# Designing a minibinder against an Opitutae toxin-antitoxin repressor

The target is the cytotoxic translational repressor of a toxin-antitoxin stability system from Opitutae.

Target sequence: MRIEVIIAATVRDYLRRLAPEPRKLAKAALSSLPRGDTKPLTDEFTGFYRLRVGQHRFIYRYQTGRLEVIYAAPRALVYEYLAAHFREFLG

Starting binder: MTEAEKFVMMILDAVERMYRKGYISEAQHRMFTAILERYLRELKSPDPEKRDETVLKARLLLALLGQIRRAAKAAQ

Folding the sequences together gives this model.
């Protein structure tokens, strides 16, 4: 029995920004969930899981018998990129 | 100080500013501060897998704070 995987809009946007080859690999890995390089998160994020695909991390949870992928980010912290996002966040 | 530690410190500063602006309650302020201080301790771990997980958690927490801020501003 195959579990349905739902991809949030922000995660679809993240995927669109990837080059074609890594995007294809990430899509394949997401479609194979819950198989793959997965690990549960702990503490305040108990109930969430991370899927590792190369330099990318995807966060998902089980919701009403489906897998919902709600967040995507690179492993690396790039200060200039984070600072720009932080300024946007703080307005 | 590592890049990850700087990132968490920036989030702590954001939490403080949100509290001053009334976007979060005193209880939320205490909770987020406690979480982020734990992240700083976890970032001292010699285990790179632990540090990577903590950074991912910090990114998630920042995204949540962004949602809270947007909701609070919309209610004004």

Every structure here, and every rise, fall or tie in binding, is computed rather than measured.

## 1. I35->L and L56->M

Problem: Is a binder with I35->L and L56->M predicted to bind better or worse than the reference, the best design so far?

Solution: Worse, so the starting design stays. On helix 2, I35 packs against target E44, which leucine only grazes. On helix 3, M56 keeps target R57 and I59 but trades R50 for Y71, while binder L61 loses target F45. Looser packing may be responsible, but neither swap is tested alone.

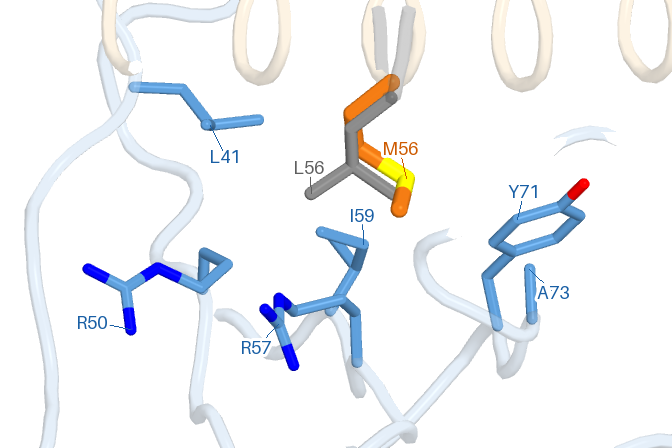
L56->M beside target R50, R57, I59 and Y71, with the old side chain gray, the new one orange and target residues blue. Here and below, any dashes link polar atoms that lie close in one sampled model; the description keeps to bonds found in a majority of the models.

## 2. A63->D

Problem: Does the A63->D variant gain or lose predicted affinity?

Solution: It gains, and becomes the reference. Both side chains rest on target Y71 from helix 3. Elsewhere, binder F7 and I11 pick up target F86, and A14 reaches F89, while R69 loses L90. The larger residue may reseat the binder, though its own contact does not explain the gain.

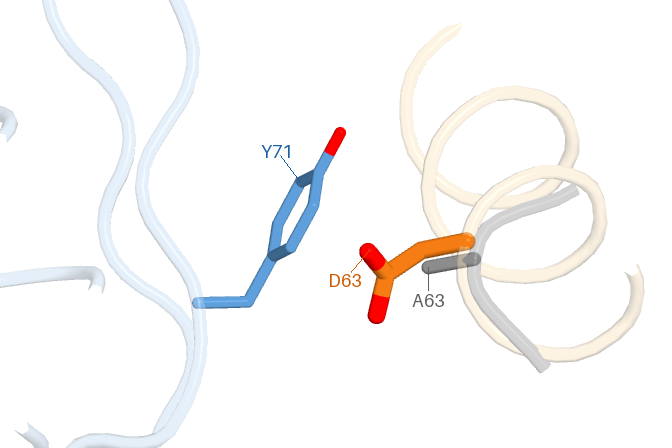
A63->D beside target Y71.

## 3. L62->Y

Problem: If we introduce L62->Y, does predicted binding go down?

Solution: Yes, sharply, and the swap is dropped. L62, on helix 3, nestles against target H85, F86 and F89, whereas tyrosine touches A84 instead. Binder F7 and I11 also lose F86, and L65 loses F89. The bulky, hydroxyl-tipped ring probably cannot fit this aromatic cluster.

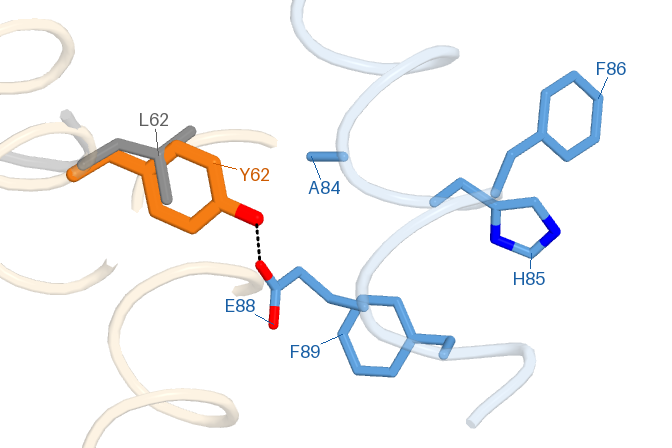
L62->Y with target A84, H85, F86 and F89.

## 4. D52->E

Problem: Up, down or flat: how does D52->E affect modelled binding?

Solution: Up, making this variant the reference. D52, on helix 3, hardly reaches target R75, but glutamate forms salt bridges with R57 and R75. Its extra methylene seems to carry the negative charge within range of these arginines.

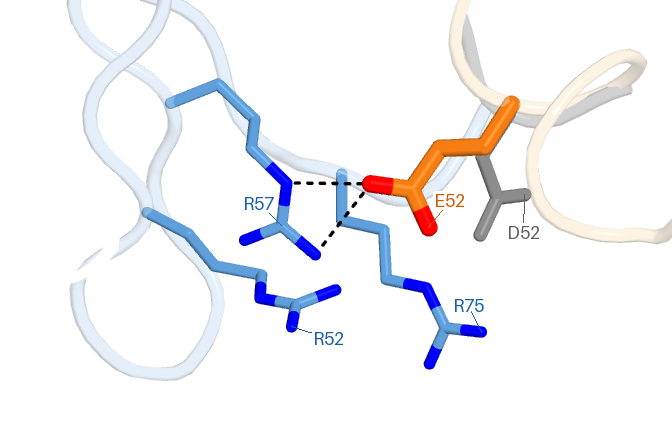
D52->E with target R52, R57 and R75.

## 5. F7->M

Problem: What is the verdict on F7->M?

Solution: Unfavorable, with weaker predicted binding, so F7 stays. From helix 1, its ring lies against target L77, L82 and F86. Methionine keeps the leucines but misses F86, and binder R59 loses its hydrogen bond to the target P74 backbone. A broad ring likely covers this hydrophobic patch better than a flexible chain.

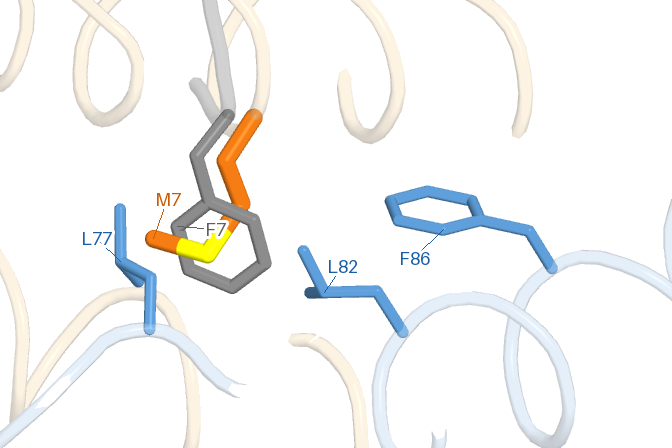
F7->M with target L77, L82 and F86.

## 6. A4->K

Problem: Is the A4->K variant expected to bind better or worse than the reference?

Solution: Neither; about the same, so A4 stays. Early in helix 1, both residues merely brush target L77, and the added charge finds no partner.

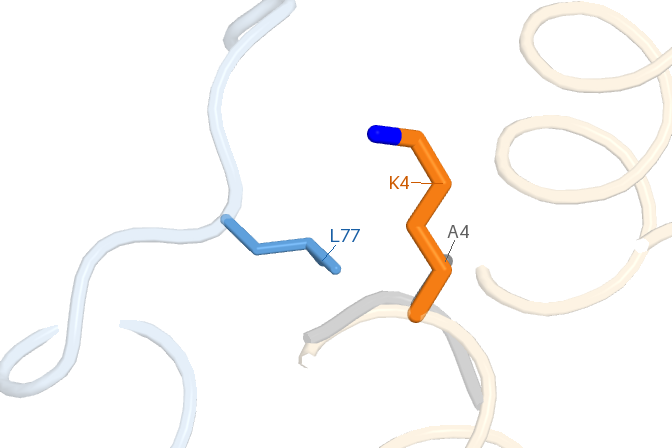
A4->K near target L77.

## 7. E53->Q

Problem: Explain whether E53->Q gains or loses computed affinity.

Solution: Neither; affinity is conserved, and E53 stays. On helix 3, both residues hydrogen-bond to the side chain and backbone of target T42. Glutamine also bonds to the P40 backbone and touches L41, without evident benefit. Hydrogen bonding seems to matter more here than charge.

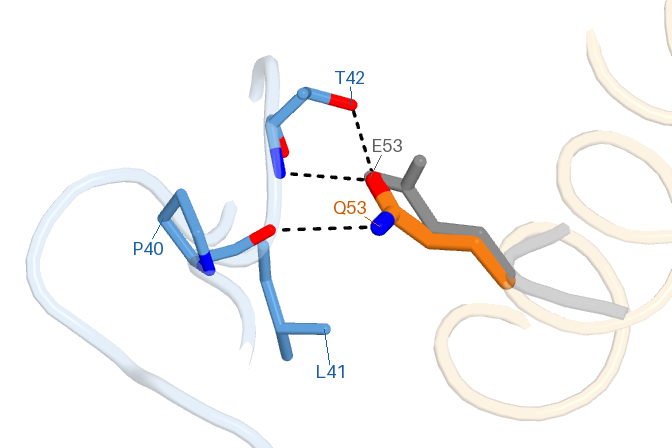
E53->Q with target P40, L41 and T42.

## 8. E49->F and R69->K

Problem: If we introduce E49->F and R69->K together, does predicted binding go down?

Solution: Yes, steeply, and both are dropped. Both sit on helix 3, where neither residue at 49 holds a lasting target contact. Lysine keeps R69's contact with target F89 and its hydrogen bond to the E88 backbone, but no longer packs against E88. Binder I11 and L62 lose target F86. Losing arginine's broad tip may hurt, as may removing an acid from the start of a helix; the effects cannot be separated.

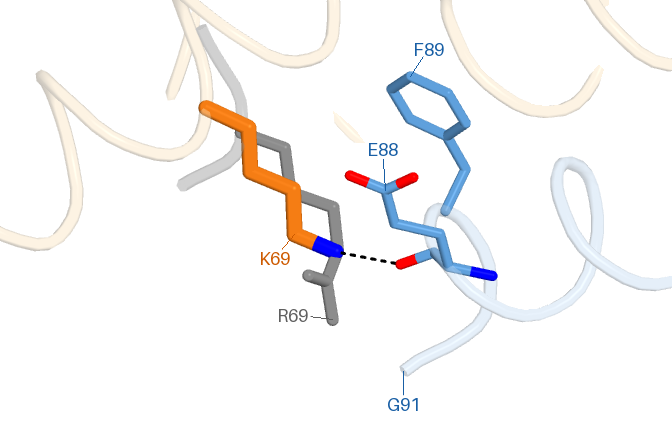
R69->K with target E88 and F89.

## 9. K50->N

Problem: Up, down or flat: what does K50->N do to modelled binding?

Solution: Flat, so K50 stays. Neither residue engages the target steadily from this spot early in helix 3, which probably explains the tolerance.

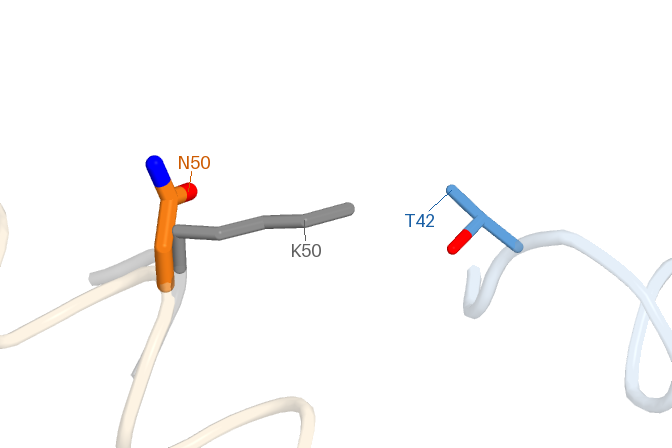
K50->N near target T42.

## 10. R59->G and L60->F

Problem: What is the verdict on R59->G with L60->F?

Solution: Favorable: predicted binding improves, and both swaps enter the reference. Midway along helix 3, R59 lies on target Y71, A73 and P74 and hydrogen-bonds to the P74 and A76 backbone. Glycine gives this up, but its own backbone bonds to Y71.

L60 touches target F45, I59 and Y71, and phenylalanine extends that reach to F48 and I70. Binder L56 also gains target Y71, and L64 gains F45. Plausibly glycine lets the helix approach while the ring fills a hydrophobic pocket, but the credit belongs to the pair.

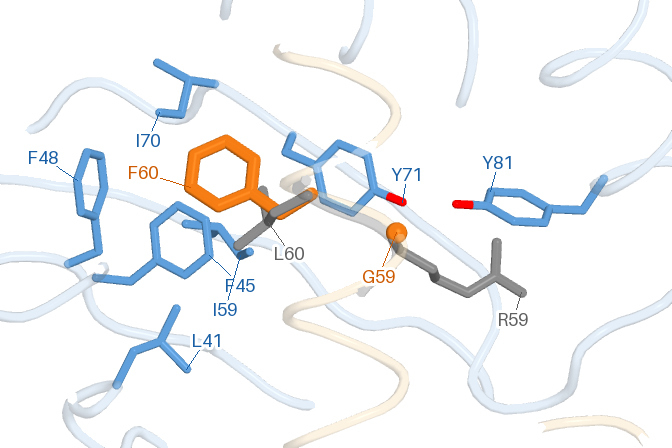
L60->F and R59->G with target F45, F48, I59, I70 and Y71.

## 11. F60->L and G66->S

Problem: Would a variant with F60->L and G66->S be expected to bind better or worse than the reference?

Solution: Worse, so neither is kept. Leucine retains target F45 and Y71 but loses F48, I59 and I70. Farther along helix 3, serine presses on target F89, which G66 only skims, and binder F7, M10 and I11 lose F86. An underfilled pocket is a likely cause, although the serine could also contribute.

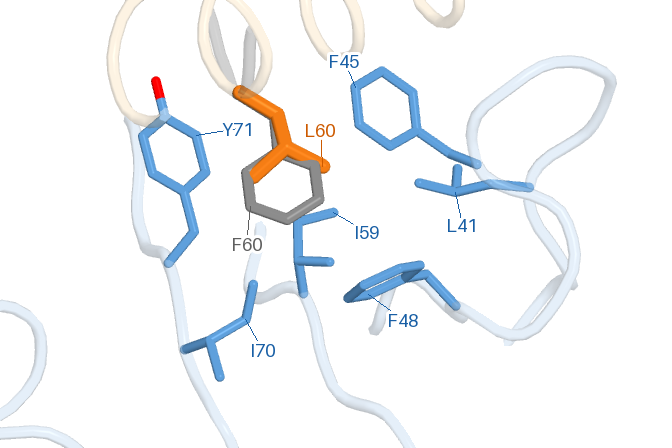
F60->L with target F45, F48, I59, I70 and Y71.

## 12. Y39->H

Problem: Does Y39->H gain or lose predicted affinity?

Solution: Neither; it is conserved, and Y39 stays. On helix 2, histidine preserves tyrosine's hydrogen bond to target E44 but not its packing there, suggesting that a polar ring is enough.

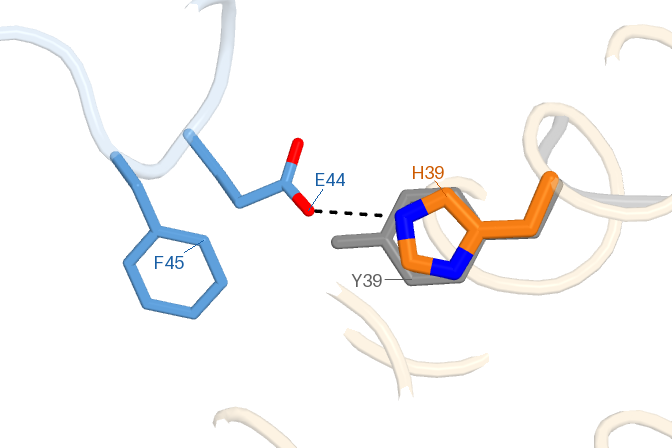
Y39->H with target E44 and F45.

## 13. D63->N

Problem: If we introduce D63->N, does computed binding go down?

Solution: No, it holds steady, and D63 stays. Asparagine rests on target Y71 just as aspartate does, so size may count for more than charge. Binder F7, M10 and I11 lose target F86 while M10 gains F89 and L90, so losing those F86 contacts need not be costly.

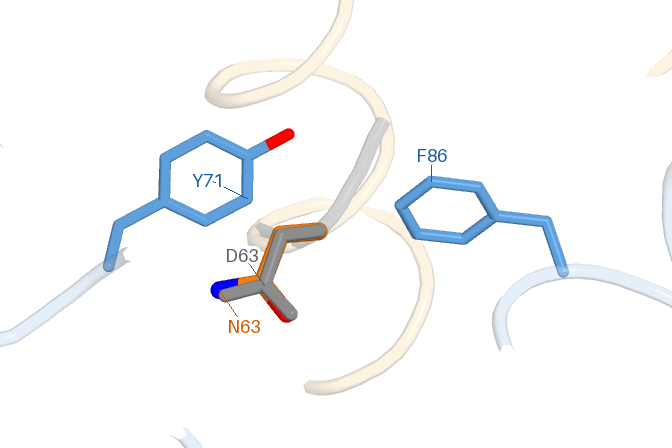
D63->N with target Y71 and F86.

## 14. E3->Y

Problem: Up, down or flat: how does E3->Y affect predicted binding?

Solution: Flat, so E3 stays. At the start of helix 1, either residue scarcely touches target L77, leaving the ring little to bury. Helix 1 again loses target F86 as M10 gains F89, and binder D63 picks up F86 and a hydrogen bond to H85, with no apparent net benefit.

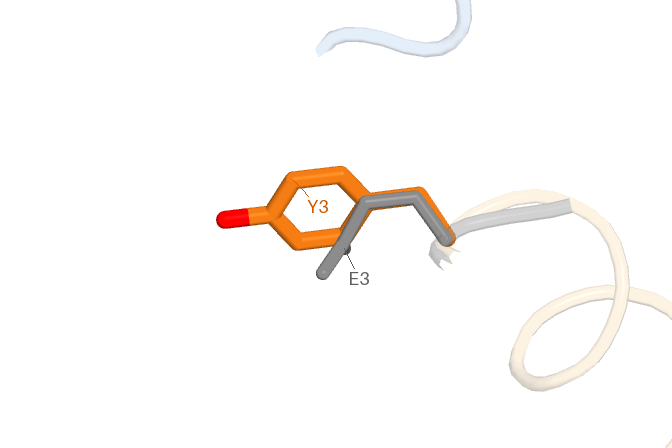
E3->Y, with no target residue close enough to draw.

## 15. E52->I

Problem: What is the verdict on E52->I?

Solution: Unfavorable, with weaker predicted binding, so E52 stays. In the reference it forms salt bridges with target R52, R57 and R75, whereas isoleucine only leans on R75. Binder E53 gains a salt bridge to target K39 but loses its bond to the T42 backbone. Together with the aspartate result, this suggests that the site needs both charge and reach.

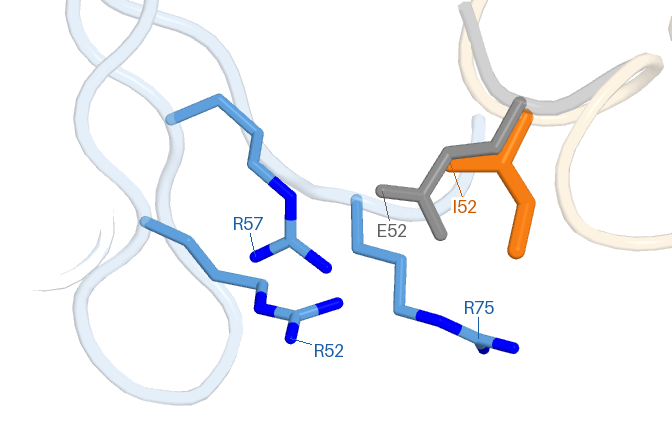
E52->I with target R52, R57 and R75.

## 16. L61->I

Problem: Is the L61->I variant predicted to bind better or worse than the reference?

Solution: Neither; about the same, so L61 stays. Both isomers pack against target F45 from helix 3, and binder E53 gains a contact with target L41. This hydrophobic contact appears to tolerate either branching pattern.

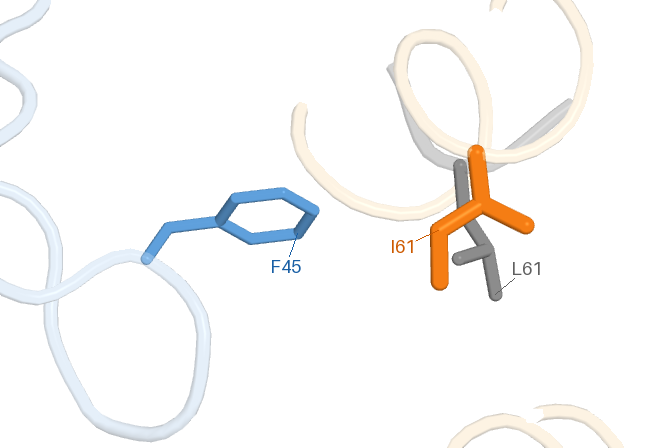
L61->I beside target F45.

## What the target wants

The best design carries D52->E, R59->G, L60->F and A63->D. It is predicted to bind far better than the starting binder, with a confidently modelled interface.

Final binder: MTEAEKFVMMILDAVERMYRKGYISEAQHRMFTAILERYLRELKSPDPEKREETVLKAGFLLDLLGQIRRAAKAAQ

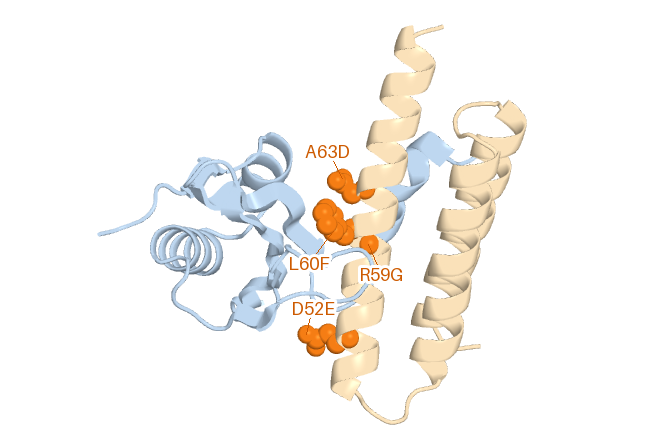
The final complex, with the target pale blue, the binder pale orange and the side chains changed from the start as orange spheres.

The predictions favor an interface centered on helix 3. Binder F60 fills the pocket of target F45, F48, I59, I70 and Y71, in partnership with G59. Around them, they favor leucine at 56, leucine or isoleucine at 61, and aspartate or asparagine at 63. The target's hydrophobic stretch from L77 to F89 suits an aromatic ring at binder 7 and a compact leucine at 62.

At the polar edges, they favor glutamate at binder 52 for the target's arginines, glutamate or glutamine at 53 for T42, and tyrosine or histidine at 39 for E44. Binder R38 and K57 pair with target D43 in the model, but are untested. Binder positions 3, 4 and 50 tolerate the swaps tried.

The predictions argue most strongly against tyrosine at binder 62 and the combination of F49 with K69. They also disfavor methionine at 7, a short or hydrophobic residue at 52, and the pairs L35 with M56 and L60 with S66.